# Substitutions at an antibody interface with TIC22

The target is the chloroplast protein TIC22 from Pisum sativum: ATLTPNHVAKSLAGTSVYTVSNSDNEFVLMSDAEGAKSIGLLCFRQEDAEAFLAQVRSRKKEFRGGAKVVPITLDQVYMLKVEGIAFRFLPDPVQIKNALELRAANRGSFDGVPVFQSDLLVVKKKNKRYCPVYFSKEDLEYELSKVSRSSKGVGVSQHIMVGSFEDVLKKMELSEKSSGWEDLVFIPPGKKHSQHMQEVIA

The starting antibody Fv, with its heavy (HC) and light (LC) chains each numbered sequentially: VH: EVQLVQSGAEVKKPGESLKISCKGSGYSFTGYWLGWVRQMPGKGLDWIGIIYPGDSDTYYSPSFQGQVTMSVDKSITTAYLQWNSLKASDTAMYYCARLSEYDFYGMDVWGQGTLVTVSS VL: DIQMTQSPSSLSASVGDRVTITCRASQGIRSWLAWYQQKPEKAPKSLIYAAYSLQSGVPSRFSGSGSGTDFTLTISSLQPEDFATYYCQQYYSYPYTFGQGTKLEIK

A model of the two together, with the target as the first chain:
């Protein structure tokens, strides 16, 4: 059997993103780039959602008194996506820069929300192995700096892998139980993986 | 296909009036802000302002306030840029461009431009 | 008004080169920056919105980065069709303003 939506959602718990709602607490939707469908914008930084709110208010007078920035967790977003709501992420620009620097110089743009992982980091808890996936390269680097001195001596360049959050989610959704994809856990920006594990696994 | 088609080149003398047009097609004309941009010969791009065809609300760049008038005729999906009295310094290429919904994708569709030449 | 300053004003490069153009805002504009490409006698073409997102149909060799006041446009491997003038524009606060442009020429 493939991983359930609840399992995928649970792996995303604790990470907040920001969107704009109207006075009726409905997401403010906009056309996607192709004009084909309506999408909700989800910003990893609150300040980007605040800037988008200002544009919404400037463009439609009906939103001036009632539209607001609201937080939503990625597990809630995932369940809404399962229900058929379309979203577009606006990543943290620092993480876009980090992703571009990790790729080959001639590859060009990065599409999607960057996520970072290292094969040097595996967390064992209750006889189970968890593979932490970070939204912040800096948080991953902090955890790597705590690995033994011999690990630091092997490679300063470190084998940090970068991927797309969207691609990882798609692979999780298509994977069978016991494939290893069930052991991923996403680490919110600014949290240590051990602290986050206690908050979501308990 | 979303298009903005502008009126043809104009040659005018100082003091004459002028109204140039930008016709939108392939999208809901009244649902998107439309902007005007000036490019003087050999120079960069200057933002003139934006107009919302749905209610004719406008925002002008301060350097263009009172110098030019933006308007729309939504029944024929056409926007206008108008001068009451042209100056030689108005010689430039003028572009219209659509702002995406809530400006998120920037100015995503551009007209081909209208060259305005003002000389005695 | 928010001033947008591009650097360099012009640049010569060869096909295959990696090219970087910078744009600096006089005050913070978050991520509300666009990049446009303009070829001689043509209208500008939208390349990048929200500082780092590619417009539909734009080749992946183009990339943008930055937020706040300092932004870059990079072409990872220059192609013959990339010789043009490039403009940044802030669309954070009225009046929206353009950089003065960067002319990219073939060497």
């Amino acid at each position: 059997a493939t991983l359930t939506p609840n399992h995928v959602a649970k792996s995303l718990a604790g990470t907040s993103v920001y969107t704009v709602s109207n006075s009726d607490n409905e997401f403010v939707l906009m056309s996607d780039a192709e004009g084909a469908k309506s999408i909700g914008l989800l910003c990893f930084r609150q300040e980007d959602a605040e800037a988008f709110l200002a544009q919404v208010r400037s463009r439609k007078k009906e939103f001036r008194g009632g539209a607001k920035v609201v937080p939503i967790t990625l597990d809630q977003v995932y369940m809404l996506k399962v229900e058929g709501i379309a979203f577009r992420f606006l990543p943290d620009p620092v993480q876009i820069k980090n992703a571009l620097e990790l790729r080959a110089a001639n590859r060009g743009s990065f599409d999607g929300v960057p996520v970072f992982q290292s094969d040097l980091l595996v967390v064992k808890k209750k006889n189970k192995r968890y593979c932490p996936v970070y939204f912040s390269k800096e948080d991953l680097e902090y955890e790597l700096s705590k690995v033994s001195r011999s690990s630091k001596g092997v490679g300063v360049s470190q084998h940090i892998m970068v991927g797309s959050f969207e691609d990882v989610l798609k692979k999780m959704e298509l994977s069978e139980k016991s494939s290893g994809w069930e052991d991923l856990v996403f680490i919110p920006p600014g949290k240590k993986h051990s602290q986050h594990m206690q908050e979501v696994i308990a | 296909e979303v298009q903005l088609v502008q009126s043809g080149a104009e040659v005018k003398k100082p003091g004459e009036s002028l109204k140039i047009s930008c016709k939108g097609s392939g999208y809901s004309f009244t649902g998107y802000w439309l902007g005007w941009v000036r490019q003087m010969p050999g120079k960069g791009l200057d933002w003139i302002g934006i107009i919302y065809p749905g209610d004719s609300d406008t925002y002008y760049s301060p350097s263009f306030q009172g110098q030019v008038t933006m308007s729309v005729d939504k029944s024929i999906t056409t926007a206008y840029l108008q001068w009451n009295s042209l100056k030689a310094s108005d010689t430039a290429m003028y572009y219209c461009a659509r702002l995406s919904e809530y400006d998120f994708y920037g100015m995503d569709v551009w007209g081909q431009g209208t060259l305005v030449t003002v000389s005695s | 008004d928010i001033q947008m300053t591009q650097s360099p004003s012009s640049l010569s490069a060869s096909v295959g080169d990696r090219v970087t153009i910078t744009c600096r805002a006089s005050q913070g504009i978050r991520s509300w920056l666009a990049w446009y490409q303009q070829k001689p006698e043509k209208a500008p073409k939208s390349l990048i919105y929200a500082a780092y997102s590619l417009q539909s149909g734009v080749p992946s060799r183009f990339s943008g980065s930055g937020s706040g006041t300092d932004f870059t446009l990079t072409i990872s491997s220059l192609q013959p069709e990339d010789f043009a003038t490039y403009y940044c524009q802030q669309y954070y606060s009225y009046p929206y303003t353009f950089g003065q442009g960067t002319k990219l020429e073939i060497k």

All structures and changes in binding described here come from computation, not from measurement.

## LC loops and the HC CDR3 aromatics

Mutant LC S31T is, in summary, a predicted setback against the starting baseline. LC Ser31 hydrogen-bonds to target Arg45, whereas threonine rests against target Pro93. Hydrogen bonds from the LC framework to the backbone of target Ala105 and Asn106 also disappear, and the new contacts apparently fail to repay these losses.

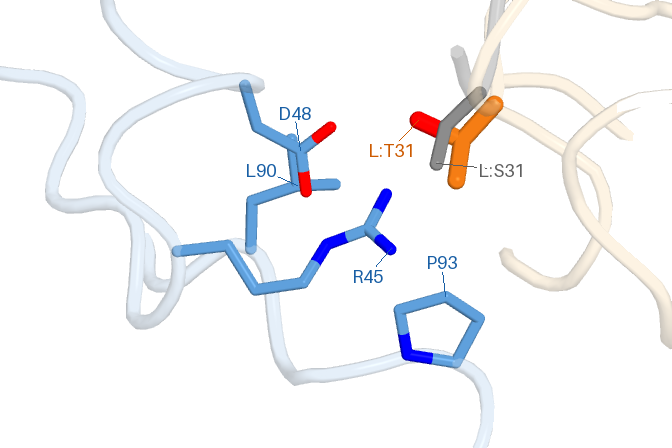
LC S31T, with the old side chain gray, the new one orange, and target Arg45, Asp48, Leu90 and Pro93 blue. The close-ups each come from a single predicted structure, whose polar contacts are dashed; the text goes by what most predictions agree on, which may be fewer bonds.

Computed binding places HC Y102K+Y105G with LC W32F far below the baseline. Three aromatic side chains change at once. HC Tyr102 lies among target Val28, Met30, Phe52, Val56 and Phe63, HC Tyr105 covers target Asp32 and Ala33, and LC Trp32 meets target Ala51 and Phe52. The mutant cannot be placed reliably on the target. Lost nonpolar surface is a likely cause, though no single substitution can be blamed.

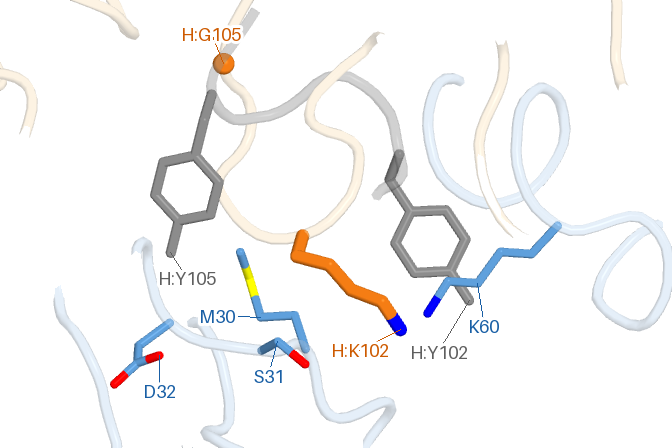
HC Y102K+Y105G near target Met30, Ser31, Asp32 and Lys60, with the old binder laid onto the new pose.

For LC Y94W, predicted binding holds steady. LC Tyr94 hydrogen-bonds to target Ser58 and Arg59, while tryptophan finds no lasting contact. Those bonds may be dispensable, or offset by gains such as a salt bridge from LC Arg30 to target Glu47. The starting design remains the baseline.

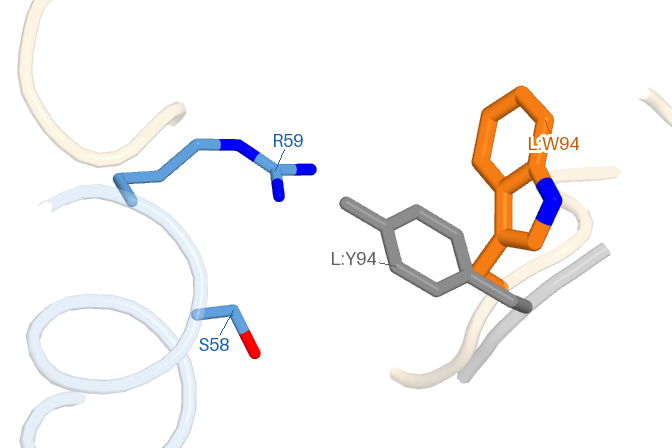
LC Y94W beside target Ser58 and Arg59.

In the mutant combining HC Y59T with LC R30G+S31T, predicted recognition of the target improves, and all three substitutions enter the baseline. LC Gly30 gives up the arginine's packing against target Glu47, and HC Thr59 loses a marginal contact with target Arg64. LC Thr31 again trades target Arg45 for Pro93, but now also hydrogen-bonds to target Asp48. Since threonine alone fares worse, a neighboring glycine may let the loop settle differently, although the HC substitution could also contribute.

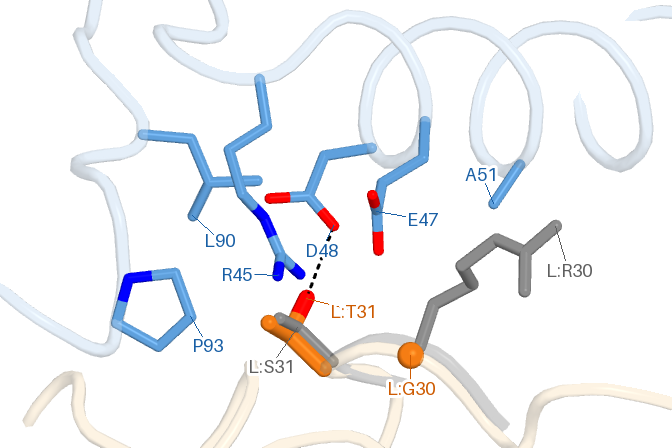
LC R30G+S31T near target Arg45, Glu47, Asp48 and Pro93.

## Around target Phe52 and Leu90

If HC Y102I and LC Y52F are made, the antibody is expected to bind about equally well, and neither is kept. Isoleucine retains only target Phe52 and Lys60 from the tyrosine's broad footprint. LC Phe52 preserves packing against target Leu90, Pro91, Pro93 and Ile96 but cannot hydrogen-bond to the Pro91 backbone. Neither hydroxyl appears essential, unless opposing effects cancel.

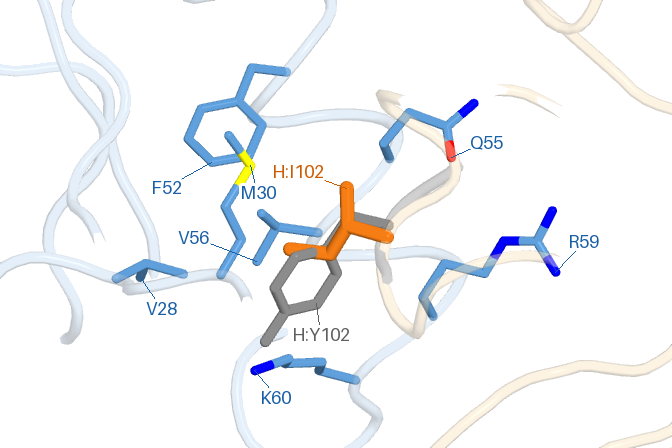
HC Y102I among target Val28, Met30, Phe52, Val56 and Lys60.

HC L99E with LC W32M+Y49Q amounts to a large predicted setback. LC Met32 loses the tryptophan's contacts with target Ala51 and Phe52, and LC Gln49 loses the tyrosine's hydrogen bond and packing with target Arg88. The antibody adopts a different pose, in which HC Glu99 pairs with target Lys124. This is another poor result involving removal of LC Trp32, which suggests, without isolating it, that its broad ring matters.

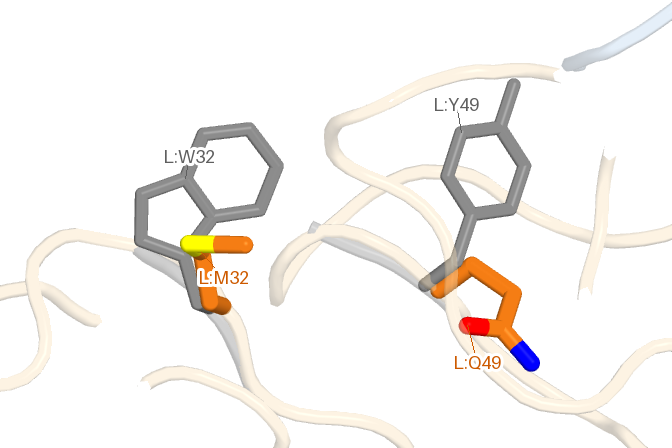
LC W32M+Y49Q, with the old binder laid onto the new pose and no target residue near enough to draw.

The prediction puts HC T59R with LC T31S+A50Y+Y92N slightly above the baseline, and all four carry forward. Where LC Ala50 only grazes target Leu90, tyrosine lies against both Leu90 and Asp48. It also hydrogen-bonds to target Asp48, a bond that LC position 31 gives up on returning to serine. HC Arg59 and LC Asn92 have no stable partners, so LC Tyr50 is the plausible, though unproven, contributor.

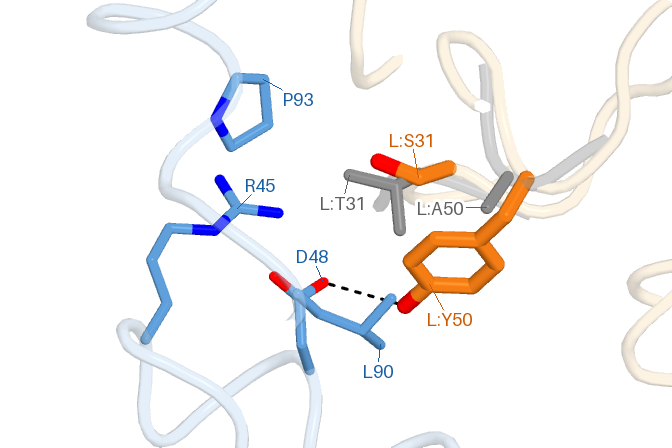
LC T31S+A50Y near target Arg45, Asp48, Leu90 and Pro93.

## The HC loops

For HC G31K+R59T+L99M, modelled binding is essentially unchanged, and the baseline stays. HC positions 31 and 59 make no persistent contact before or after, and methionine loses only the leucine's faint touch on target Arg59. Such peripheral side chains seem to have little influence.

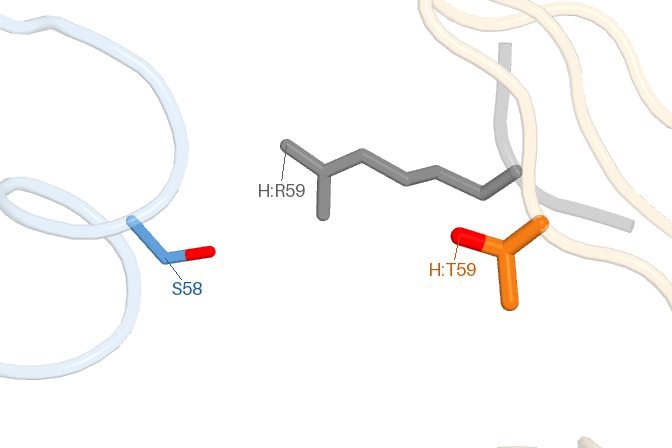
HC R59T near target Ser58.

In the HC G31K+R59T+S100R mutant, predicted recognition is far poorer than in the baseline. HC Ser100 has no steady partner, while arginine hydrogen-bonds to the backbone of target Asp32 and Ala33. The other two substitutions are tolerated in the preceding mutant, so suspicion falls on HC Arg100. The contacts do not explain so large a loss.

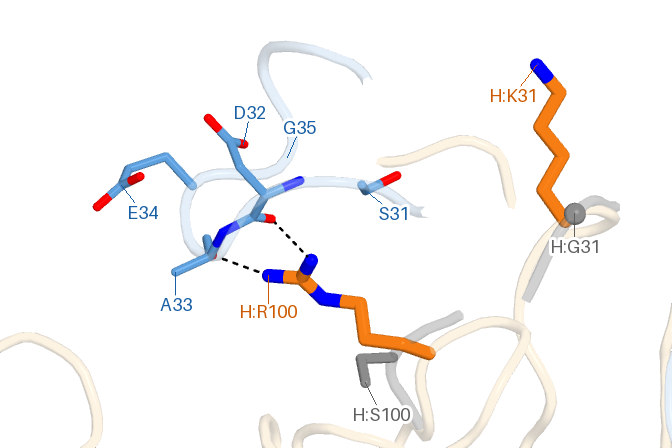
HC G31K+S100R beside the target stretch from Ser31 to Gly35.

If HC G31K+R59T+Y102F and LC Y94W are made, the antibody is predicted to bind slightly better, and this mutant becomes the baseline. HC Phe102 keeps most of the tyrosine's neighbors, exchanging target Arg59 for Phe63, and a ring without a hydroxyl may suit this largely nonpolar patch. LC Trp94 drops the hydrogen bond to target Arg59, while HC Asp55 regains a salt bridge to target Lys61. The gain cannot be assigned to one substitution.

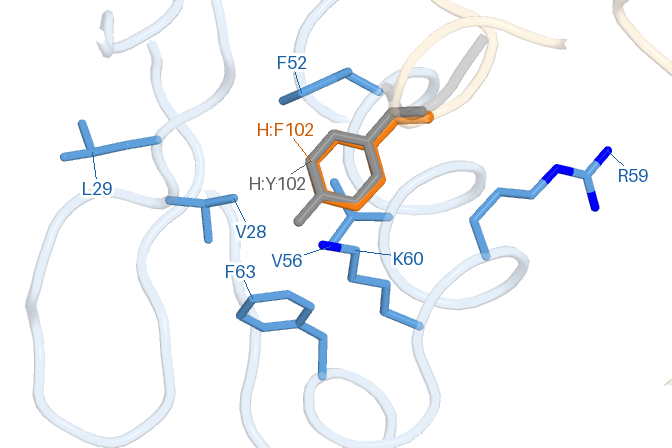
HC Y102F among target Val28, Phe52, Val56 and Phe63.

The summary for HC W33D+F102W+F104W is a large setback in predicted binding. Both new tryptophans keep extensive nonpolar contacts, but HC Asp33 hardly reaches target Arg59, against which the original tryptophan lies. HC Asp103 also stops packing against that arginine, and the salt bridge to target Lys61 breaks. Either the missing HC Trp33 ring or crowding by the larger CDR3 rings could be responsible.

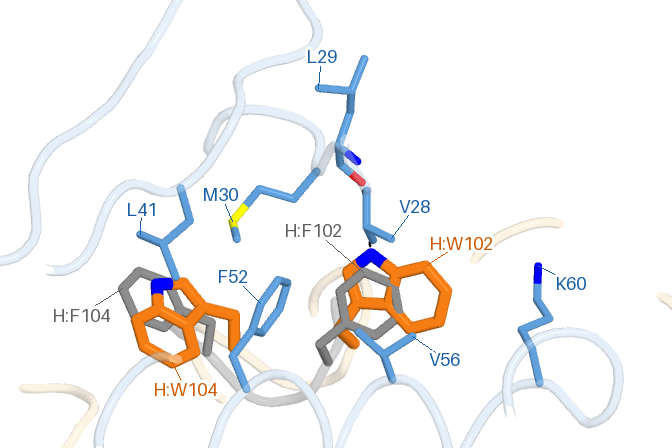
HC F102W+F104W among target Val28, Leu29, Met30, Leu41 and Phe52.

## The polar rim

Computed binding places HC D57E level with the baseline, so it is not retained. The aspartate has no regular partner, whereas the longer glutamate forms a salt bridge with target Arg64. At an exposed edge, the cost of shedding water and ordering flexible side chains may cancel such an attraction.

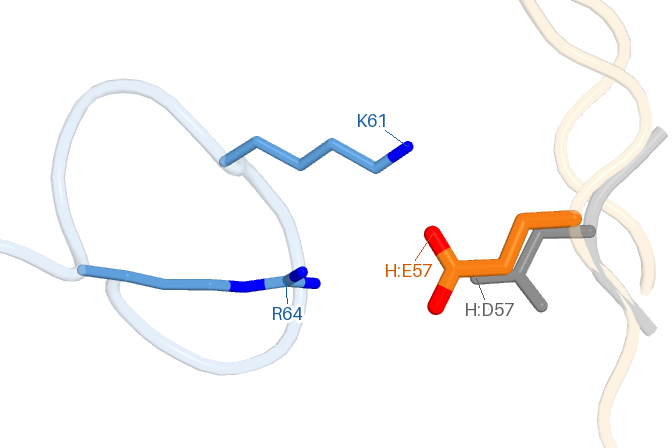
HC D57E near target Lys61 and Arg64.

With LC S31T+S56R, predicted binding holds at the baseline level. LC Arg56 turns the serine's glancing contact with target Glu34 into a salt bridge, and LC Thr31 leans on target Pro93. However, LC Tyr50 loses its hydrogen bond to target Asp48, so gains and losses may balance. Neither substitution is kept.

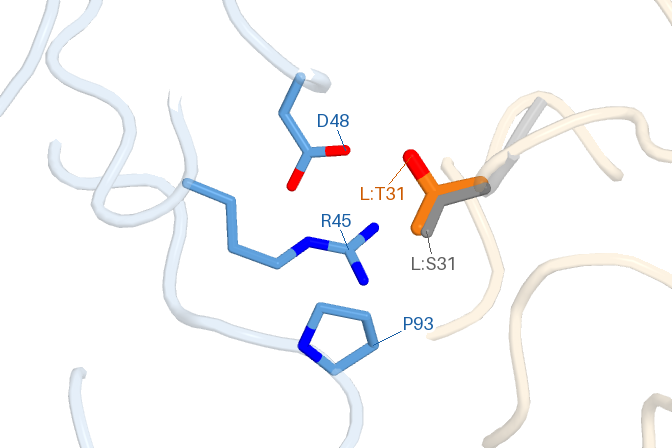
LC S31T near target Arg45, Asp48 and Pro93.

In the single mutant LC S56R, modelled recognition about equals that of the baseline. Arginine again pairs with target Glu34 and also contacts Ala33, while HC Phe102 loses touch with target Phe63. Even in isolation, this added charge pair brings no clear benefit.

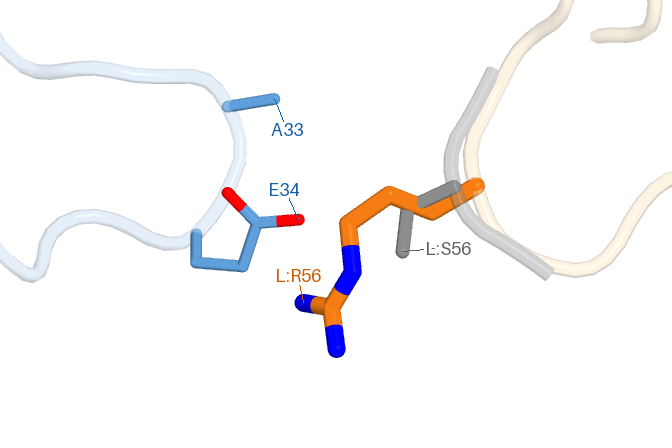
LC S56R beside target Ala33 and Glu34.

## The whole interface

The best design carries HC G31K+Y59T+Y102F and LC R30G+A50Y+Y92N+Y94W, and is predicted to bind far better than the start.

Its sequence: VH: EVQLVQSGAEVKKPGESLKISCKGSGYSFTKYWLGWVRQMPGKGLDWIGIIYPGDSDTTYSPSFQGQVTMSVDKSITTAYLQWNSLKASDTAMYYCARLSEFDFYGMDVWGQGTLVTVSS VL: DIQMTQSPSSLSASVGDRVTITCRASQGIGSWLAWYQQKPEKAPKSLIYYAYSLQSGVPSRFSGSGSGTDFTLTISSLQPEDFATYYCQQYNSWPYTFGQGTKLEIK

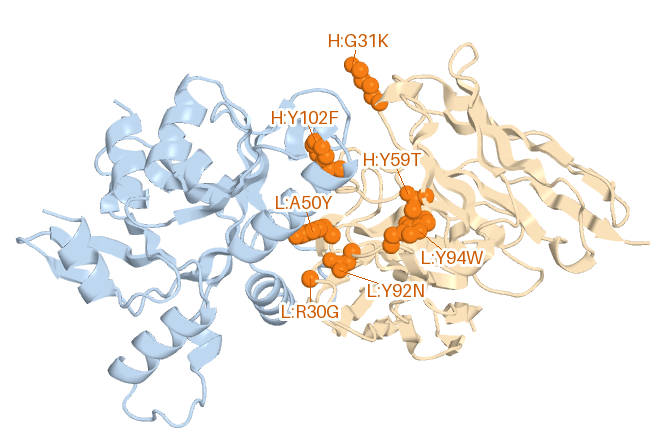
The final complex, with the target pale blue, the antibody pale orange and side chains that differ from the start as orange spheres.

The predictions favor a nonpolar center, with phenylalanines at HC 102 and 104 covering target Val28, Met30, Leu41, Phe52 and Leu90, although isoleucine at HC 102 is tolerated in one combination. They favor aromatics around it: HC Trp33 against target Arg59, HC Tyr105 over target Asp32 and Ala33, LC Trp32 against target Ala51 and Phe52, and LC tyrosines 49, 50 and 52 at target Arg88, Asp48 and Pro93, respectively. Acidic HC Asp55 and Asp103 complement target Lys61 and Arg59.

The predictions disfavor removing several of these aromatics together, combining bulkier HC CDR3 rings with the loss of HC Trp33, and probably placing arginine at HC 100. Extra salt bridges at the rim leave expected binding about where it was.